# Reshaping a nanobody against a baseplate plug gp18 domain

The target is a Serratia protein containing a cyanophage baseplate Pam3 plug gp18 domain, and the sequence may cover just one domain: MIQNIPLEKLPNQSLTIRLQDHRYEIELKTISDDLMSISITRDNINLIRGIRCVPQMFFLPKHLEMGLGNFYFLTVNDEYPNCQKFGSDHVLYYSDEV

The starting binder is a nanobody, numbered sequentially along its chain: DVQLQESGGGLVQAGGSLRLSCAASGSILSKYYVGWWRQAPGKEREFVARIVGGTDIVLADSVKGRFTISIDSAENTLALQMNRLKPEDTAVYYCFAGGRNDYWGQGTQVTVSS

Here is the predicted structure of the unmutated complex.
Amino acid sequence: MIQNIPLEKLPNQSLTIRLQDHRYEIELKTISDDLMSISITRDNINLIRGIRCVPQMFFLPKHLEMGLGNFYFLTVNDEYPNCQKFGSDHVLYYSDEV
Amino acid sequence: DVQLQESGGGLVQAGGSLRLSCAASGSILSKYYVGWWRQAPGKEREFVARIVGGTDIVLADSVKGRFTISIDSAENTLALQMNRLKPEDTAVYYCFAGGRNDYWGQGTQVTVSS
Repeated sequence: MIQNIPLEKLPNQSLTIRLQDHRYEIELKTISDDLMSISITRDNINLIRGIRCVPQMFFLPKHLEMGLGNFYFLTVNDEYPNCQKFGSDHVLYYSDEV
Repeated sequence: DVQLQESGGGLVQAGGSLRLSCAASGSILSKYYVGWWRQAPGKEREFVARIVGGTDIVLADSVKGRFTISIDSAENTLALQMNRLKPEDTAVYYCFAGGRNDYWGQGTQVTVSS
């Protein structure tokens, strides 16, 4: 199953979402004009903190993902994620297919 | 393994239509994010369209209103309907499926003459 993670068009945001019986906290921050970072917490355990948002790459390494699912951005033309394009051409996804 | 094979490319006059098909092994088109990319000579590969989880569709601005992406469950194929074709649509079109691993087709040539 793949789910769209709804994001606001904001340069900095945090959200909490329940996915497959786990509570995730996701933080997105703008680092520079063309770079954002992501932090992911699962069940109050920090998995990644301040990782560069690169398109079409799963954010959680296998040892942290642990078969529970992963996150990635899809963008147009492999552009780096940009908050002004959230909800349309730049989308964060969750996948439990590992 | 996922195997992807494109078909339906060819030569068409500007304003014409083509329908590309991508045959996939198994029922993976509904499980993976799938789409089309294209590459014109001397240019970087560019995004055309994708469908994620069988339902979430995104098209590049340059093709919105002209191209449609779909999955044909009966034939287990990913399709790209291309209408009102322009010379700048000329490229090799690649079928793509992504997930834990990325799979690319071999590509099919589309040539749009003026």

The site spans several strands and loops of the target. The nanobody's Tyr33, in CDR1, rests on target Tyr72 and Leu74. In CDR2, Arg50 hydrogen-bonds to the backbone of target Leu74 and Thr75, Val52 lies against target Ile2 and Tyr93, and Asp56 hydrogen-bonds to target Asn4 and Tyr93. Framework residues Trp37 and Phe47 meet target Asn77, while Arg100 of CDR3 reaches target Val98.

All structures and binding effects described here come from computer prediction, not laboratory measurement. Every swap is in the nanobody, and each mutant is built on and compared with the reference, the best design so far.

## 1. Positions 32 and 50

Swapping tyrosine 32 to tryptophan and arginine 50 to tyrosine has a strongly negative predicted effect. No reliable binding pose emerges. Tyr32 only grazes target Ile2, whereas Arg50 bonds to the target backbone and leans on Leu74, making it the likelier loss.

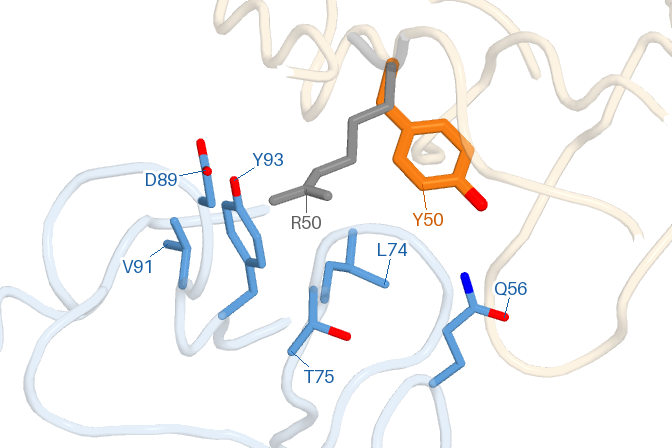
Arginine 50 to tyrosine, overlaid on the earlier pose near target Leu74 and Thr75, with the old side chain gray, the new one orange and target residues blue. The close-ups each come from a single predicted structure, whose polar contacts are dashed; the discussion ignores those that don't recur across predictions.

## 2. Positions 50 and 99

With arginine 50 to lysine and glycine 99 to glutamate, the mutant ranks far worse. Its placement is uncertain. Lysine keeps the charge but lacks arginine's forked head, which can donate several hydrogen bonds. Glutamate may also be unwelcome where Gly99 brushes the nonpolar target Phe58.

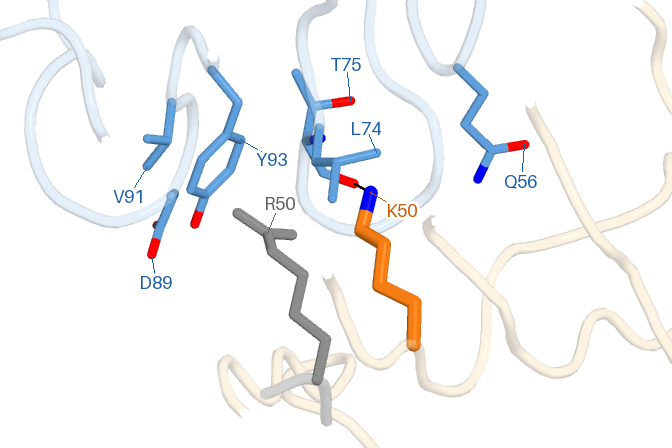
Arginine 50 to lysine, with target Leu74, Thr75 and Asp89.

## 3. Positions 33 and 52

Tyrosine 33 to isoleucine plus valine 52 to isoleucine is computed to be highly unfavorable. The model finds no dependable pose. Isoleucine may not replace the broad ring that covers target Tyr72 and Leu74, and extra bulk at 52 could crowd target Ile2 and Tyr93.

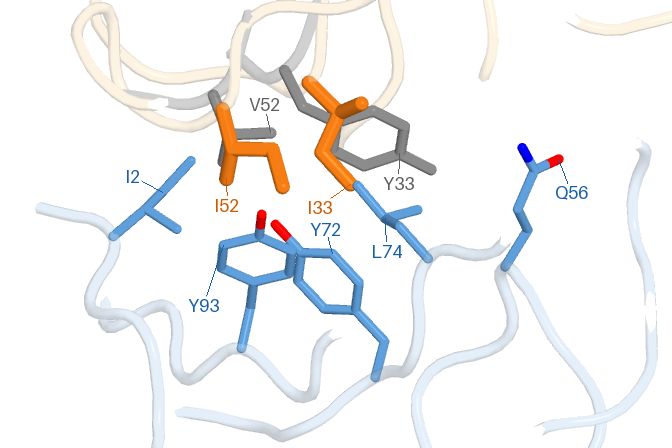
Tyrosine 33 and valine 52 to isoleucine, overlaid on the earlier pose near target Ile2, Tyr72, Leu74 and Tyr93.

## 4. Positions 50 and 53

Changing arginine 50 to serine and glycine 53 to proline is predicted to be very harmful. The complex is again uncertain. Serine is probably too short for arginine's backbone bonds, and proline could distort CDR2 where Gly53 skims target Ile2.

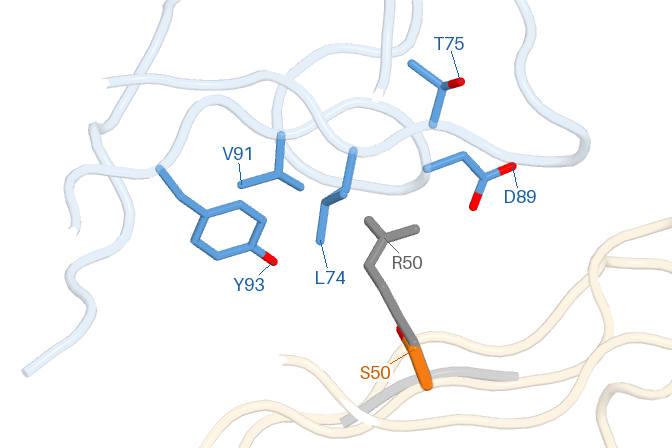
Arginine 50 to serine, overlaid on the earlier pose near target Leu74 and Thr75.

## 5. Positions 50 and 52

The mutant carrying arginine 50 to leucine and valine 52 to tyrosine ranks much worse. It has no trustworthy pose. Leucine might cover target Leu74, but its side chain cannot hydrogen-bond, and tyrosine may overfill valine's place against target Ile2 and Tyr93.

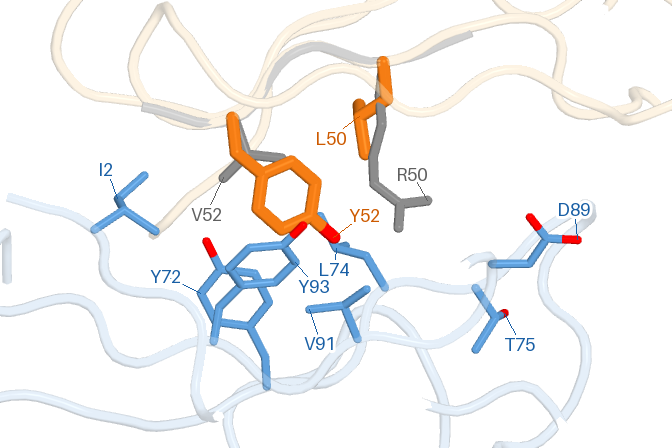
Arginine 50 to leucine and valine 52 to tyrosine, overlaid on the earlier pose near target Ile2, Leu74 and Tyr93.

## 6. Positions 30 and 99

For serine 30 to lysine and glycine 99 to leucine, the predicted effect is strongly positive. Gly99 hardly meets target Phe58, but leucine nestles against Gln56, Phe58 and Tyr72. Lys30 only skims target Ile2, where serine has no steady contact, and the nanobody's Val58 gains contact with target Asp89.

Covering aromatic surface with a nonpolar side chain is the likeliest benefit, though neither swap is tested alone. This mutant becomes the reference.

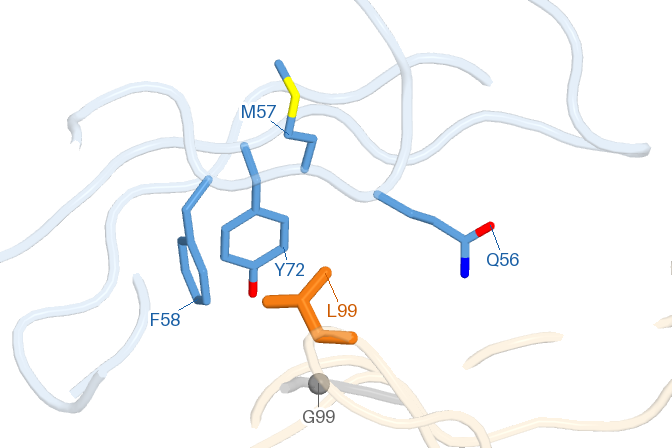
Glycine 99 to leucine, with the old binder overlaid on the new pose near target Gln56, Phe58 and Tyr72.

## 7. Positions 50 and 100

Arginine 50 to serine with arginine 100 to tyrosine is computed to be very unfavorable. No convincing pose remains. In the reference, Arg50 also bonds to the backbone of target Asp89, and Arg100 lies on target Phe58. If the new ring preserves that packing, it does not make up for the changes.

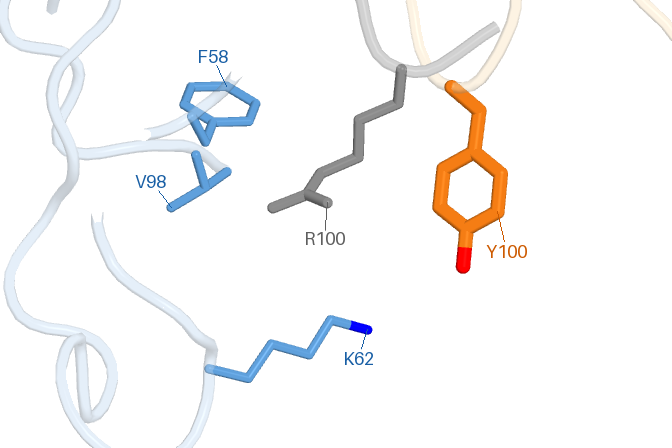
Arginine 100 to tyrosine, overlaid on the earlier pose near target Phe58, Lys62 and Val98.

## 8. Positions 58 and 99

Swapping valine 58 to alanine and leucine 99 to asparagine is predicted to be harmful. Ala58 gives up target Asp89 and just brushes Ser88. Polar Asn99 loses leucine's packing, only grazing target Phe58, Glu97 and Val98. These losses seem to outweigh gains elsewhere, including a salt bridge from Arg100 to target Glu65.

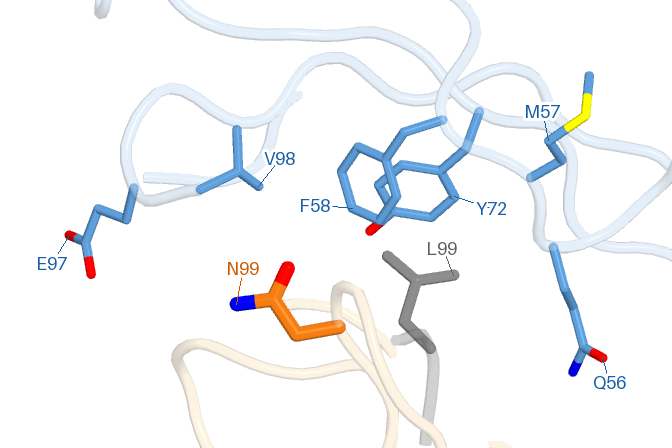
Leucine 99 to asparagine, with target Gln56, Phe58 and Tyr72.

## 9. Positions 99 and 100

With leucine 99 to phenylalanine and arginine 100 to tryptophan, the design ranks far worse. Phe99 keeps target Phe58 and Tyr72 but loses Gln56, while Trp100 keeps Phe58 and adds Val98. The nanobody's Lys64 loses a salt bridge to target Asp89. These shifts do not readily explain so large a drop.

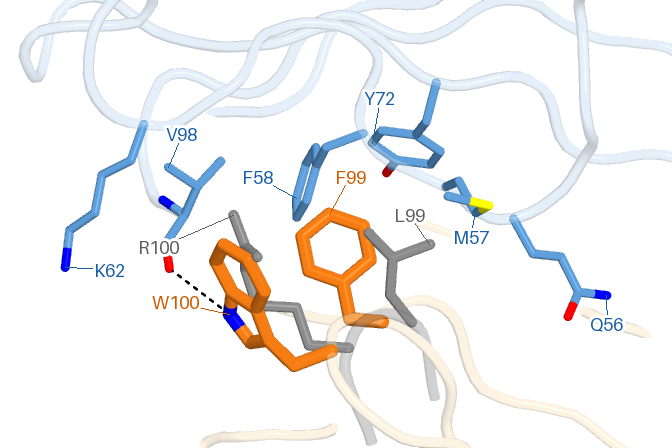
Leucine 99 to phenylalanine and arginine 100 to tryptophan, with target Phe58, Tyr72 and Val98.

## 10. Positions 59 and 102

Leucine 59 to methionine together with aspartate 102 to arginine is computed to be favorable. Either residue at 59 merely grazes target Asp89. Asp102 has no steady partner, but arginine lies along target Gln56, hydrogen-bonds to it and forms a salt bridge with Asp78. Reversing the charge near that acid plausibly drives the gain.

Elsewhere, Arg100 pairs with target Glu65, Trp37 meets target Asp78, and Tyr33 regains target Tyr72. Lys64 loses its salt bridge, and Leu99 retains only target Phe58. Both swaps join the reference.

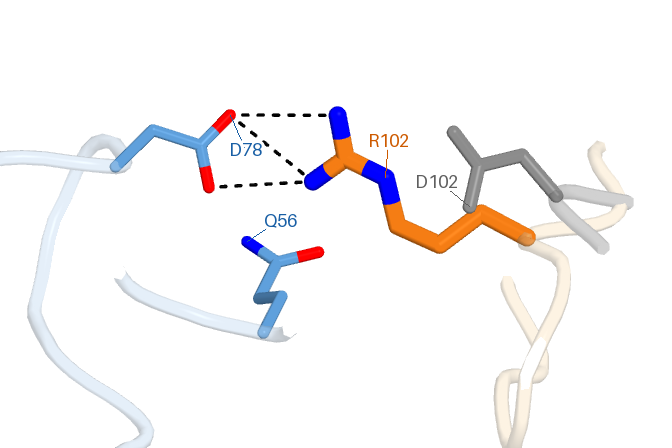
Aspartate 102 to arginine, with target Gln56 and Asp78.

## 11. Positions 52 and 58

The predicted effect of valine 52 to tyrosine and valine 58 to isoleucine is strongly negative. Tyr52 keeps target Ile2 and Tyr93, adds Leu74 and hydrogen-bonds to Tyr72, while Ile58 loosens from target Asp89. However, Arg50 lets go of target Leu74, and Tyr33 of target Tyr72. The larger ring appears to gain contacts at its neighbors' expense.

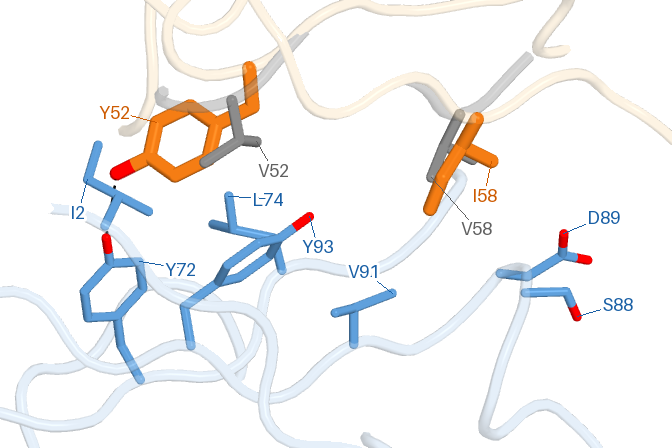
Valine 52 to tyrosine and valine 58 to isoleucine, with target Tyr72, Leu74, Asp89 and Tyr93.

## 12. Positions 33 and 56

Changing tyrosine 33 to isoleucine and aspartate 56 to valine is predicted to be highly harmful. The pose becomes unreliable. The ring against target Tyr72 and Leu74 is gone, and valine's side chain cannot supply hydrogen bonds to target Asn4 and Tyr93. Either loss could be responsible.

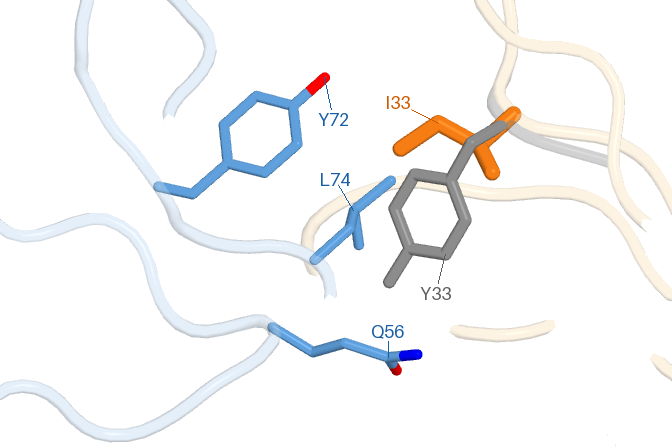
Tyrosine 33 to isoleucine, with target Gln56, Tyr72 and Leu74.

## 13. Positions 31 and 102

A mutant with lysine 31 to arginine and arginine 102 to glycine ranks worse. Arg31 turns simple contact with target Glu97 into a salt bridge. Gly102, however, abandons target Gln56 and Asp78, and Arg100 loses target Phe58 and Glu65. This supports the inference that Arg102 helps hold CDR3 in place.

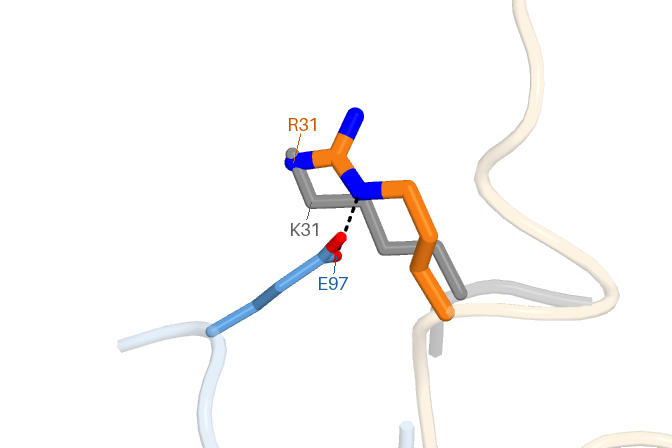
Lysine 31 to arginine, with target Glu97.

## 14. Positions 99 and 100

Leucine 99 to phenylalanine with arginine 100 to glutamine has a negative predicted effect. Phe99 adds target Tyr72 to its contact with Phe58. Neutral Gln100 loses the salt bridge to target Glu65 and only brushes Gln56 and Phe58, which probably costs more than the ring gains.

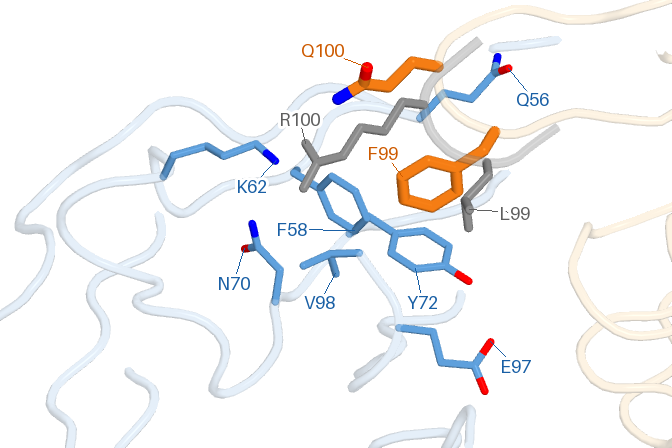
Leucine 99 to phenylalanine and arginine 100 to glutamine, with target Gln56, Phe58 and Tyr72.

## 15. Positions 99 and 100

Swapping leucine 99 to isoleucine and arginine 100 to tryptophan is computed to be unfavorable. Both still lie on target Phe58, with Ile99 adding Tyr72 and Trp100 adding Val98, while Tyr33 shifts from target Tyr72 to Gln56. Extra nonpolar contact apparently cannot replace the lost charge pairing with target Glu65.

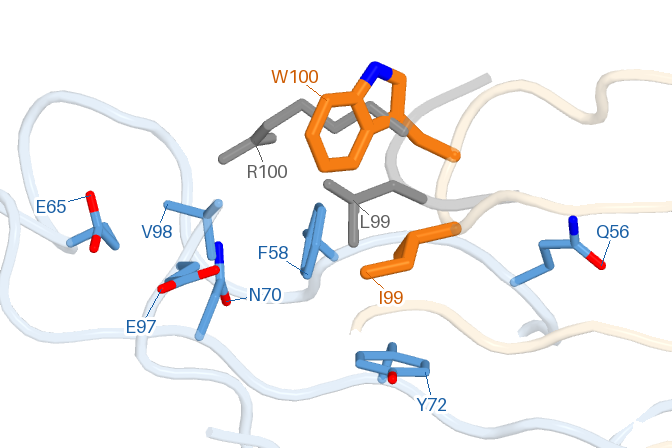
Leucine 99 to isoleucine and arginine 100 to tryptophan, with target Phe58, Glu65, Tyr72 and Val98.

## 16. Positions 52 and 56

With valine 52 to threonine and aspartate 56 to serine, the mutant ranks worse. Thr52 keeps target Ile2 and Tyr93 and adds Leu74, and Ser56 preserves aspartate's hydrogen bonds. The cost may lie at target Asp89, which loses Arg50 and Val58, although Lys64 pairs with it again. Threonine's hydroxyl may also suit its nonpolar surroundings poorly.

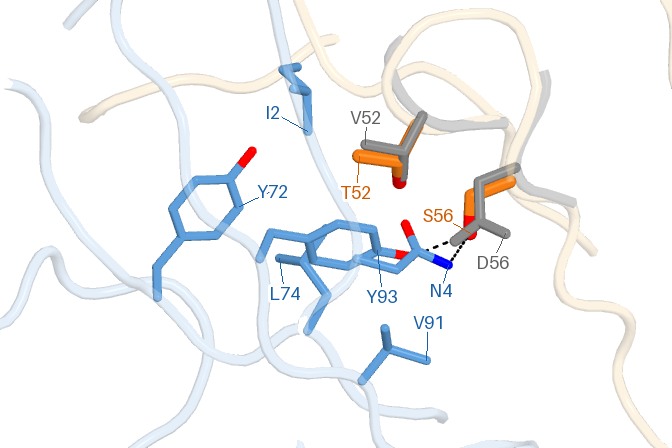
Valine 52 to threonine and aspartate 56 to serine, with target Ile2, Asn4, Leu74 and Tyr93.

## 17. Positions 50 and 100

Arginine 50 to threonine plus arginine 100 to proline is predicted to be severely harmful. Thr50 loses all its backbone bonds to the target and scarcely reaches Leu74. Pro100 just skims target Phe58 and cannot pair with Glu65. Both replacements seem too short, and neither can take over arginine's polar role.

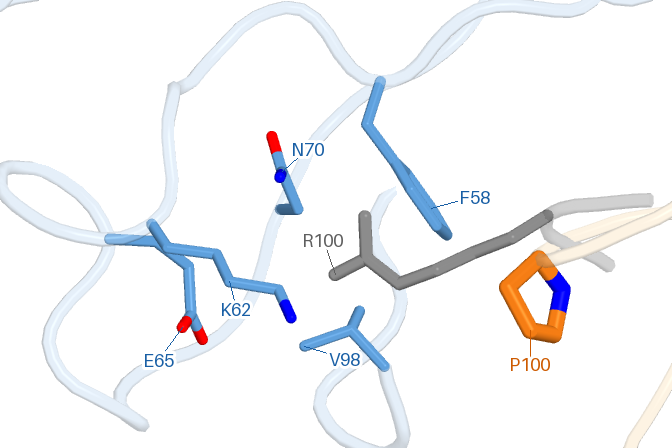
Arginine 100 to proline, with target Phe58 and Glu65.

## 18. Positions 52 and 100

For valine 52 to methionine and arginine 100 to asparagine, the predicted effect is sharply negative. The model cannot place the nanobody reliably. Methionine may crowd target Ile2 and Tyr93, while asparagine lacks the length and charge for target Glu65.

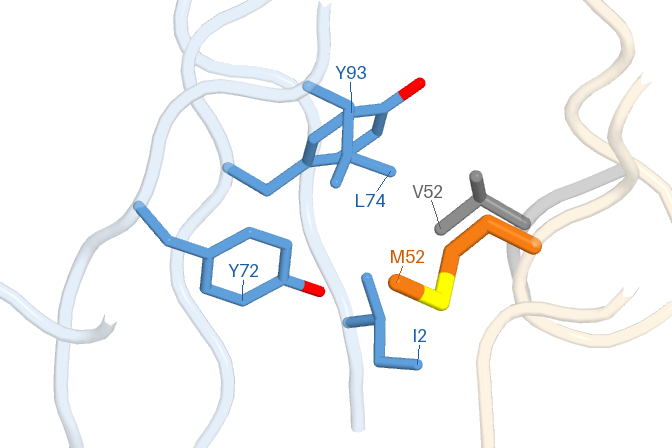
Valine 52 to methionine, with target Ile2, Leu74 and Tyr93.

## The resulting design

Mutant 10 is the best overall, carrying serine 30 to lysine, leucine 59 to methionine, glycine 99 to leucine and aspartate 102 to arginine. It ranks far better than the start, with a confidently predicted interface.

Its sequence is: DVQLQESGGGLVQAGGSLRLSCAASGSILKKYYVGWWRQAPGKEREFVARIVGGTDIVMADSVKGRFTISIDSAENTLALQMNRLKPEDTAVYYCFAGLRNRYWGQGTQVTVSS

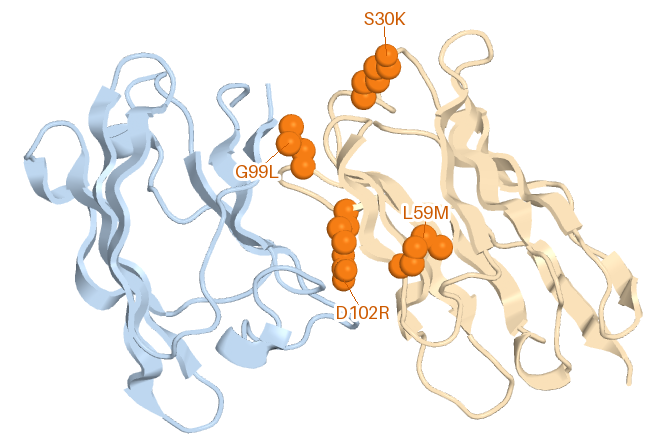
The final complex, with the target pale blue, the nanobody pale orange and side chains that differ from the start as orange spheres.

## What this target wants

Because every swap comes in a pair, individual preferences are inferred. The predictions favor arginine at nanobody position 50, bonding to the backbone of target Leu74, Thr75 and Asp89. Around it, they favor Tyr33's ring on target Tyr72 and Leu74, compact nonpolar valines at 52 and 58, and Asp56 bonding to target Asn4 and Tyr93. Framework Trp37 and Phe47 cover the target's Asn77 loop, but are never varied.

In CDR3, the predictions favor leucine at 99 against target Phe58, with long, positive arginines at 100 and 102 reaching target Glu65 and Asp78. They disfavor replacing Arg50, even with lysine, removing the ring at 33, enlarging 52, putting a polar residue at 99, or trading the CDR3 arginines for neutral side chains.